The surface this nanobody covered on its target, an anti-sigma factor antagonist from Alphaproteobacteria, was a set of neighbouring helices and the loops beside them, with nonpolar side chains lying among polar and charged ones.

The target sequence: MELHESTQDGVTIIAPKGNINRATSPELQARLGPMVEEGRSVVVDLSEAATVSSAGLRVMFIIAKAAGENSKFVLASPNEMVADILNVTGFASLITVKDDVESAISYVNSQ

The starting nanobody, numbered sequentially rather than by an antibody scheme: QVQLVESGGGSVQAGGSLRLSCAASGVNLAKATLGWFRQAPGKQREFVAAITFYGGREYYADSVKGRFTITRDNAKNTMYLQMDSLKPEDTAVYYCNADHDVFLFFDVDYWGQGTQVTVSS

Structure prediction before any mutation:
């Protein structure tokens, strides 16, 4: 799975490209898990994530639980379908979701 | 135990139509978000269309919007992809997908074996 990493205003941004599902989400967990366990805050830029399956959502929930109160784990820029799934499943009440990366960075840095 | 079986693939000239079917057993498609994906040789599997379990909203990749239609027949536990105005760029193996219940922490993605679609000019 293609994962682009960048830093903006001191915040780590991970941008997966393509489908986040059972086959691809283990790599996402392996990349993000250690970061949040170290206390780093992470924004996941979903702008190039075409789909997110239930397996993908489970991995993101696991990472969010690992972040706990020690760091912030924020999703940003979901497409219309992914945003609909996040809302319908109630997932957006469990993990912070922002409309764009800039809002996600502001959220991380305001805390 | 879950099985998804695609059918309806084949060869067609550009501008033609095909209808793909995905028959399911061991899973109730009415309770799943359903999708069609395709993979051309040497490329990654790409999203084509989806229909959500909630509200039955339909989503399409820009490259197929207006030409393809996803539908579901819950009585037959079968999903369809009507493909009209086919182009050579639509040539790929097409896979159906079912994603069932977000908060089950086990195997939640189901895939078919794929059906070949070939569009010649």

Every structure and every effect on binding described here was computed, not measured.

In the starting model, the nanobody's framework residues F37, R45 and F47 lay against target N19, T51 and M81. CDR2 met the target helix running from E80 to V88, while CDR3 reached from target R22 across S53 and S54 to R58 and T89.

The first round, D109→E in CDR3, was predicted to strengthen binding greatly. The aspartate had rested against target R22 and hydrogen-bonded to its backbone and to S53. Glutamate kept all of that and also reached target N21, so its extra methylene probably seated the same charge more comfortably. E109 entered the working design.

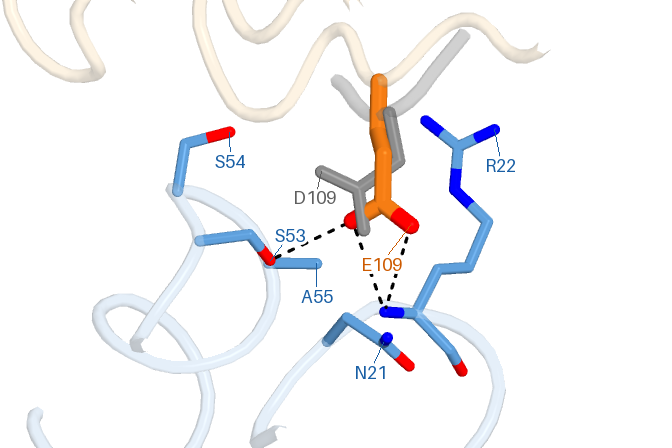
D109→E beside target N21, R22 and S53, with the old side chain gray, the new one orange and the target's residues blue. Throughout, dashed lines are the polar contacts of just the one model drawn; the text follows the consensus of the predictions, so the two can differ.

E109→Q came next and was expected to reduce affinity sharply. The glutamate's hydrogen bonds to target R22 and S53 gave way to a complex that could not be modelled reliably. Glutamine has nearly the same shape, which points to the carboxylate, with its charge and paired acceptor oxygens, as the important feature.

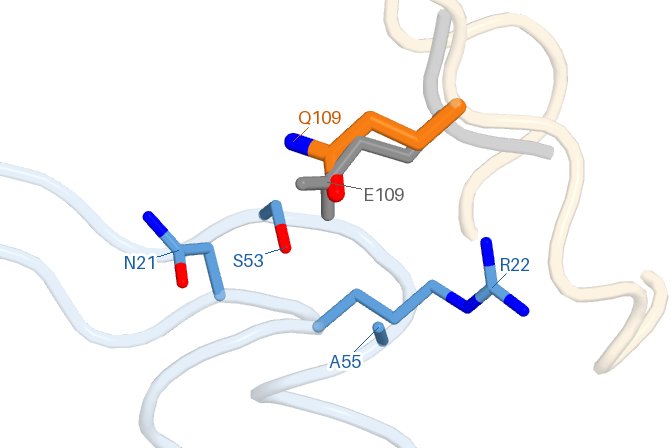
E109→Q with target N21, R22, S53 and A55.

Nearby in CDR3, D107→L was predicted to be deleterious. The swap traded a salt bridge with target R22 for packing against S54, and binder E109 picked up some packing on target S53. Those gains apparently did not repay the lost charge pair, and D107 stayed.

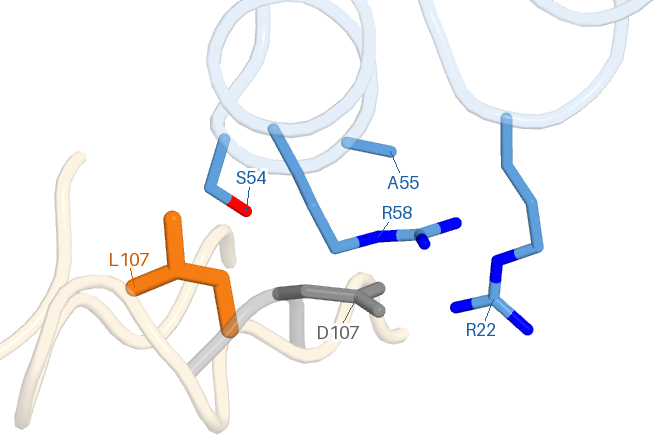
D107→L among target R22, S54, A55 and R58.

Round four tried E109→Y, which was predicted to destabilize the complex severely. No trustworthy arrangement replaced the glutamate's contacts with target N21, R22 and S53. A bulky neutral ring is presumably a poor substitute for a carboxylate against this polar loop.

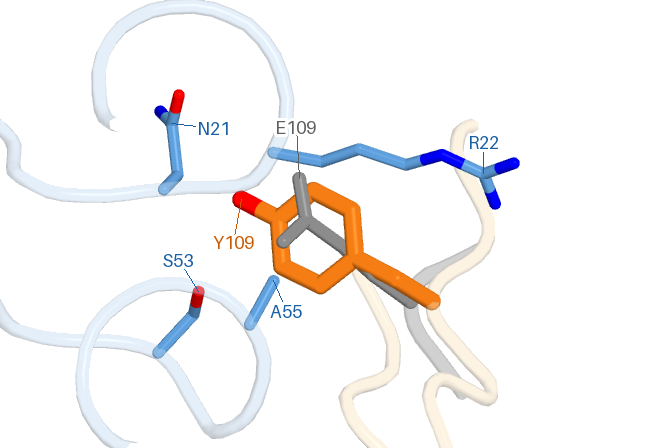
E109→Y next to target N21, R22, S53 and A55.

Reversing the charge with E109→R was predicted to weaken binding greatly, and the nanobody could not be placed with confidence. Arginine would bring a positive charge close to target R22 and offer hydrogen-bond donors where glutamate had offered acceptors, either of which could explain the loss.

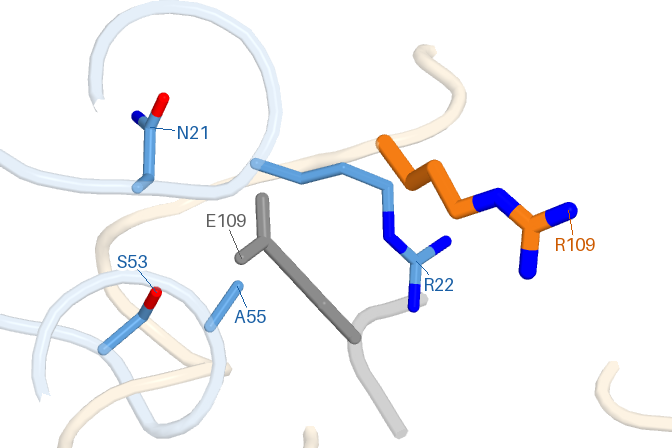
E109→R laid onto the earlier design's pose, with target N21, R22, S53 and A55.

In CDR2, T52→Y was predicted to be strongly deleterious. Threonine had only grazed target D84; tyrosine lay against I85, but the nanobody's F37 lost its contact with target N19. The larger ring may have nudged the whole binder, gaining a local contact at the expense of the overall fit.

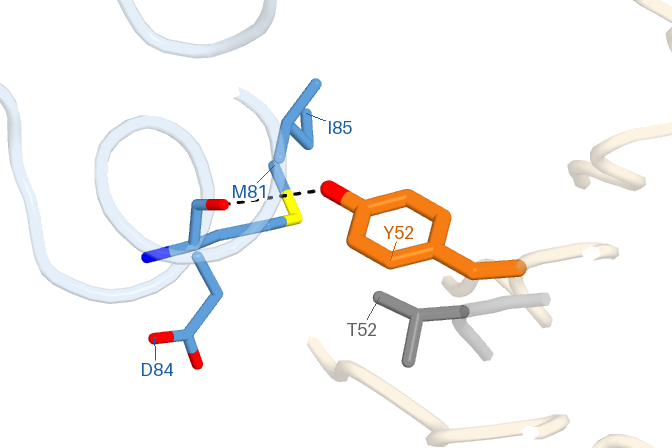
T52→Y facing target M81, D84 and I85.

A large drop in affinity was expected from the seventh round, D99→Y in CDR3. The aspartate had sat against target S53 and S54, hydrogen-bonding to both the backbone and side chain of S54, whereas the variant gave no dependable binding mode. A small acid suits the exposed backbone amides at the start of a helix, and tyrosine probably could not fill that role.

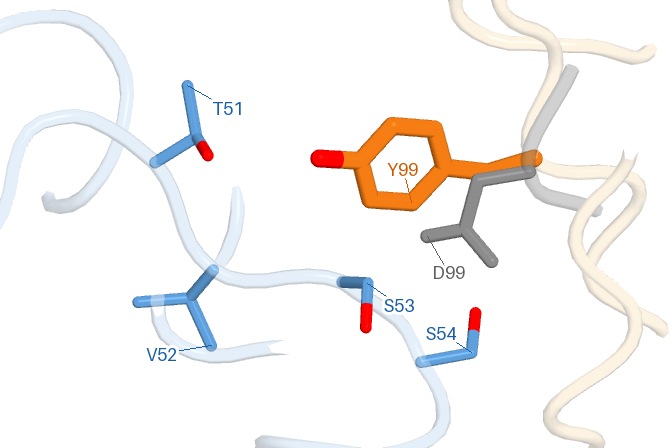
D99→Y alongside target T51, V52, S53 and S54.

The CDR2 swap Y59→L was predicted to destabilize the complex badly. Tyrosine had covered target E80 and M81 and hydrogen-bonded to D84; with leucine, the docking became uncertain. The ring and the hydroxyl were removed together, so their contributions could not be separated.

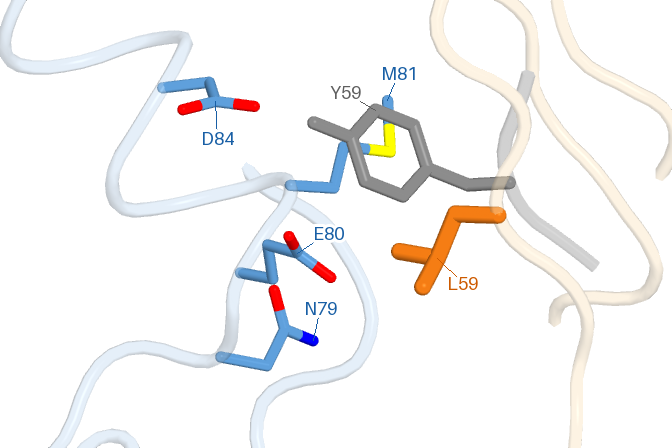
Y59→L near target N79, E80, M81 and D84.

Back in CDR3, D101→L was expected to enhance affinity. The aspartate had hardly reached target T89, while leucine settled against S53, S54 and I85. A nonpolar side chain likely suited the surface around I85 better than a charge without a partner. L101 joined E109 in the working design.

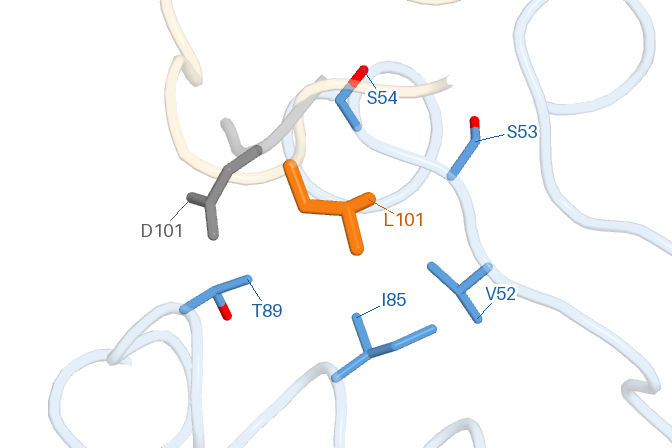
D101→L with target S53, S54, I85 and T89.

Round ten, L34→I in CDR1, was predicted to be neutral. Neither side chain touched the target consistently. Contact with target V88 passed from binder Y54 to its neighbour F53, apparently an even exchange, and L34 was retained.

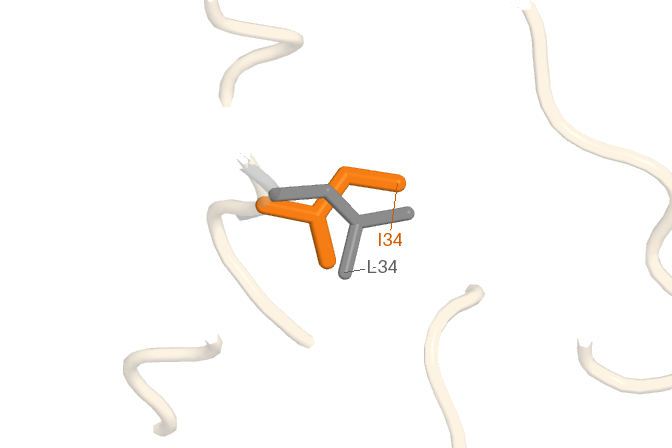
L34→I, with no target residue close enough to be drawn.

Y59→L was then tried with L101 in place, and was again predicted to weaken binding greatly. The tyrosine's contacts with target E80, M81 and D84 gave way to an unreliable model, suggesting that the gain in CDR3 could not make up for this part of CDR2.

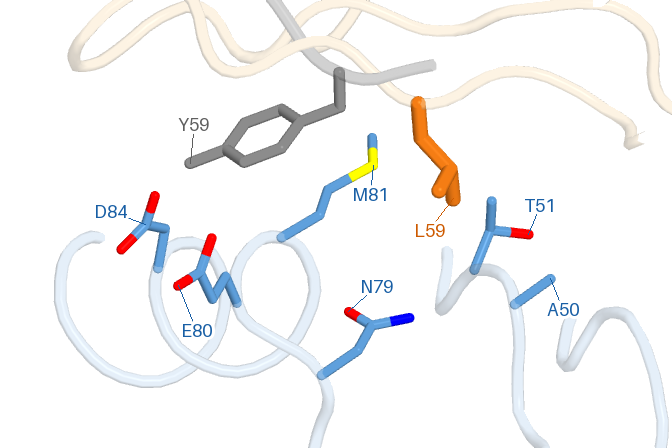
Y59→L with target A50, T51, N79, E80, M81 and D84.

Removing a CDR3 side chain with L104→G was predicted to destabilize the complex. Leucine had nestled against target L57 and F91 while its backbone hydrogen-bonded to R58, and glycine held no lasting contact. Lost hydrophobic burial and a floppier loop could both have contributed, and the leucine was kept.

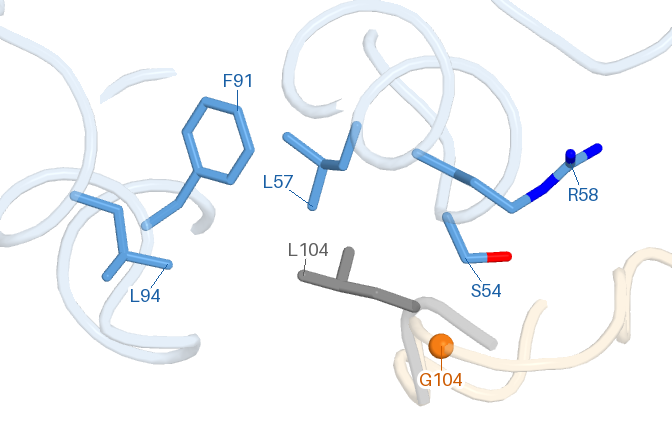
L104→G beside target L57, R58, F91 and L94.

Further along CDR3, V108→L was expected to leave affinity about unchanged. Both residues merely brushed target S54, although binder D107 gained a contact with target A55. Extra nonpolar bulk seemed to find little use here, and the swap was not carried forward.

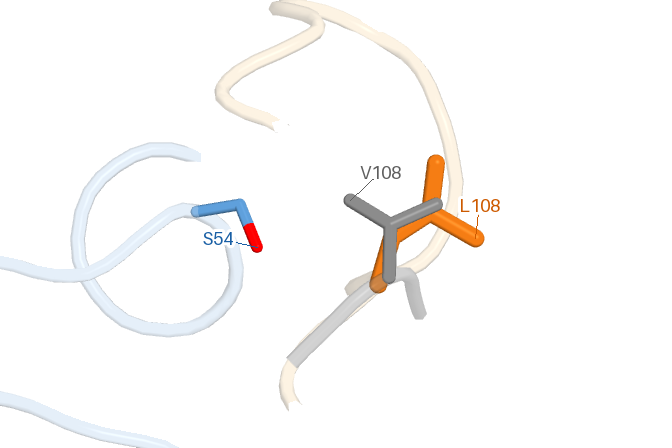
V108→L next to target S54.

At the same position, V108→S was predicted to be beneficial. Where valine had skimmed target S54, serine hydrogen-bonded to it through both backbone and side chain. Binder D107 now also lay against target S54 and A55, and binder E109 added a backbone hydrogen bond to target S54, though binder D99 lost its packing on target S53. A small polar residue probably let the loop sit closer to the helix. S108 was adopted.

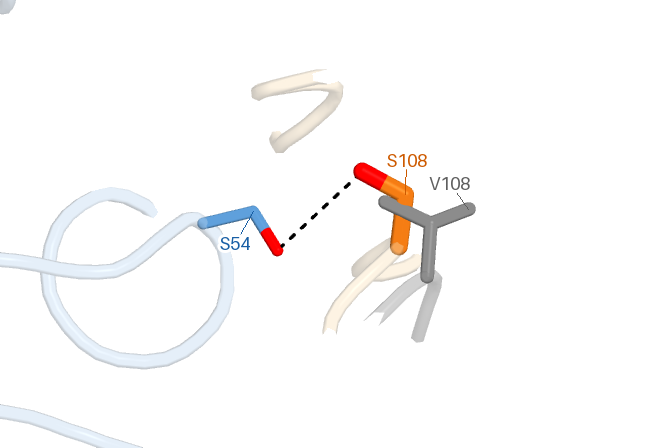
V108→S next to target S54.

Y54→F in CDR2 was predicted to be neutral. Tyrosine had leaned on target V88, and phenylalanine touched D84 and I85 as well. The hydroxyl therefore looked dispensable, but the added contacts brought no evident benefit, and the working design kept Y54.

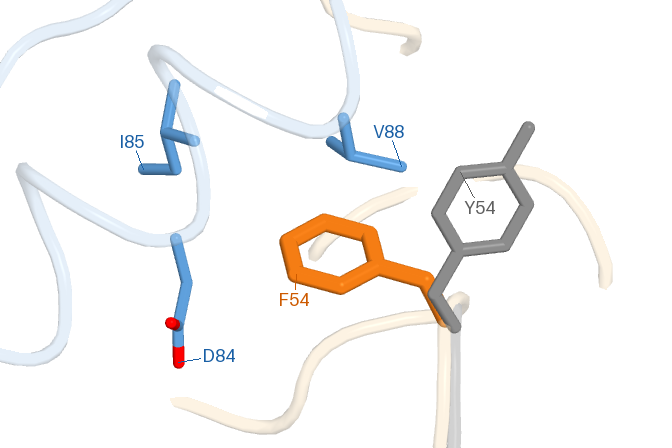
Binder Y54→F against target D84, I85 and V88.

With E109→N in CDR3, affinity was expected to fall steeply. Glutamate had packed against target N21, R22 and S53 and hydrogen-bonded to R22, S53 and S54; asparagine made only glancing contact with the two serines. Binder F37 also slipped off target N19, and binder D107 off target S54. Being shorter and uncharged, asparagine apparently lacked both features this site rewarded.

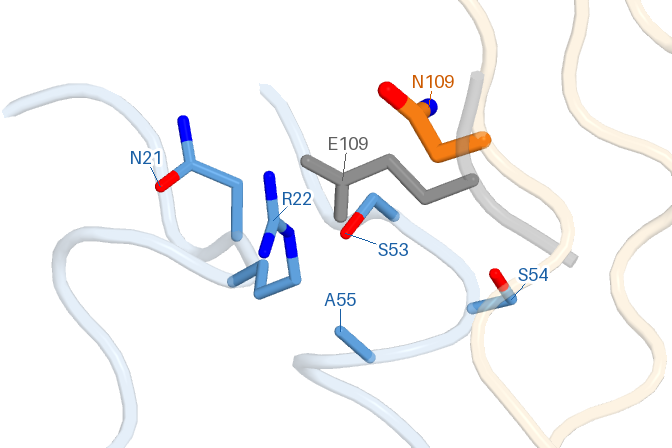
E109→N among target N21, R22, S53, S54 and A55.

The best design overall was D101→L + V108→S + D109→E, with a confidently modelled interface and much stronger predicted binding than the starting nanobody.

Its sequence: QVQLVESGGGSVQAGGSLRLSCAASGVNLAKATLGWFRQAPGKQREFVAAITFYGGREYYADSVKGRFTITRDNAKNTMYLQMDSLKPEDTAVYYCNADHLVFLFFDSEYWGQGTQVTVSS

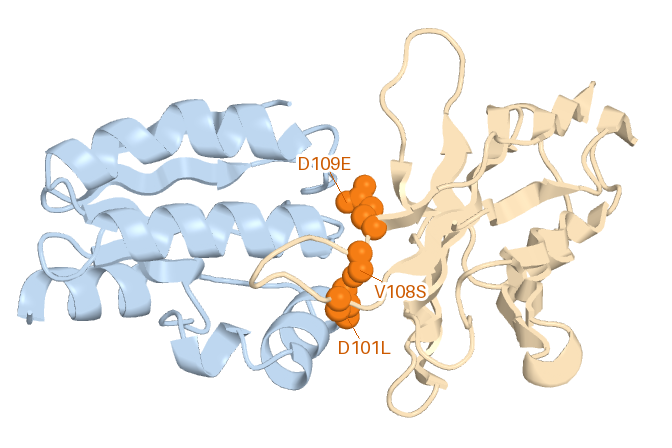
The whole final complex, target pale blue and binder pale orange, with the side chains changed by D101→L + V108→S + D109→E as orange spheres.

Against this target, the predictions favored an acidic, polar stretch of CDR3 facing target R22, S53 and S54. On the binder, that meant glutamate at 109 for both charge and reach, aspartate at 107 for the salt bridge, and aspartate at 99 and serine at 108 for hydrogen bonds. The target's nonpolar helical surface favored leucines at binder 101 and 104. In the final model, L101 lay on target I85 and T89 and L104 on target F61, while binder F103, never swapped, spread across target L57, R58, F61, F91 and L94.

In CDR2, the predictions favored keeping Y59 over target E80 and M81, and accepted either tyrosine or phenylalanine at binder 54. The framework contacts and the salt bridge from binder R57 to target E80 persisted but went untested. The binder changes to avoid, by these predictions, were replacing the acids at 99, 107 or 109 with uncharged residues, reversing the charge at 109, putting a large ring at 52, and giving up the tyrosine at 59 or the side chain at 104.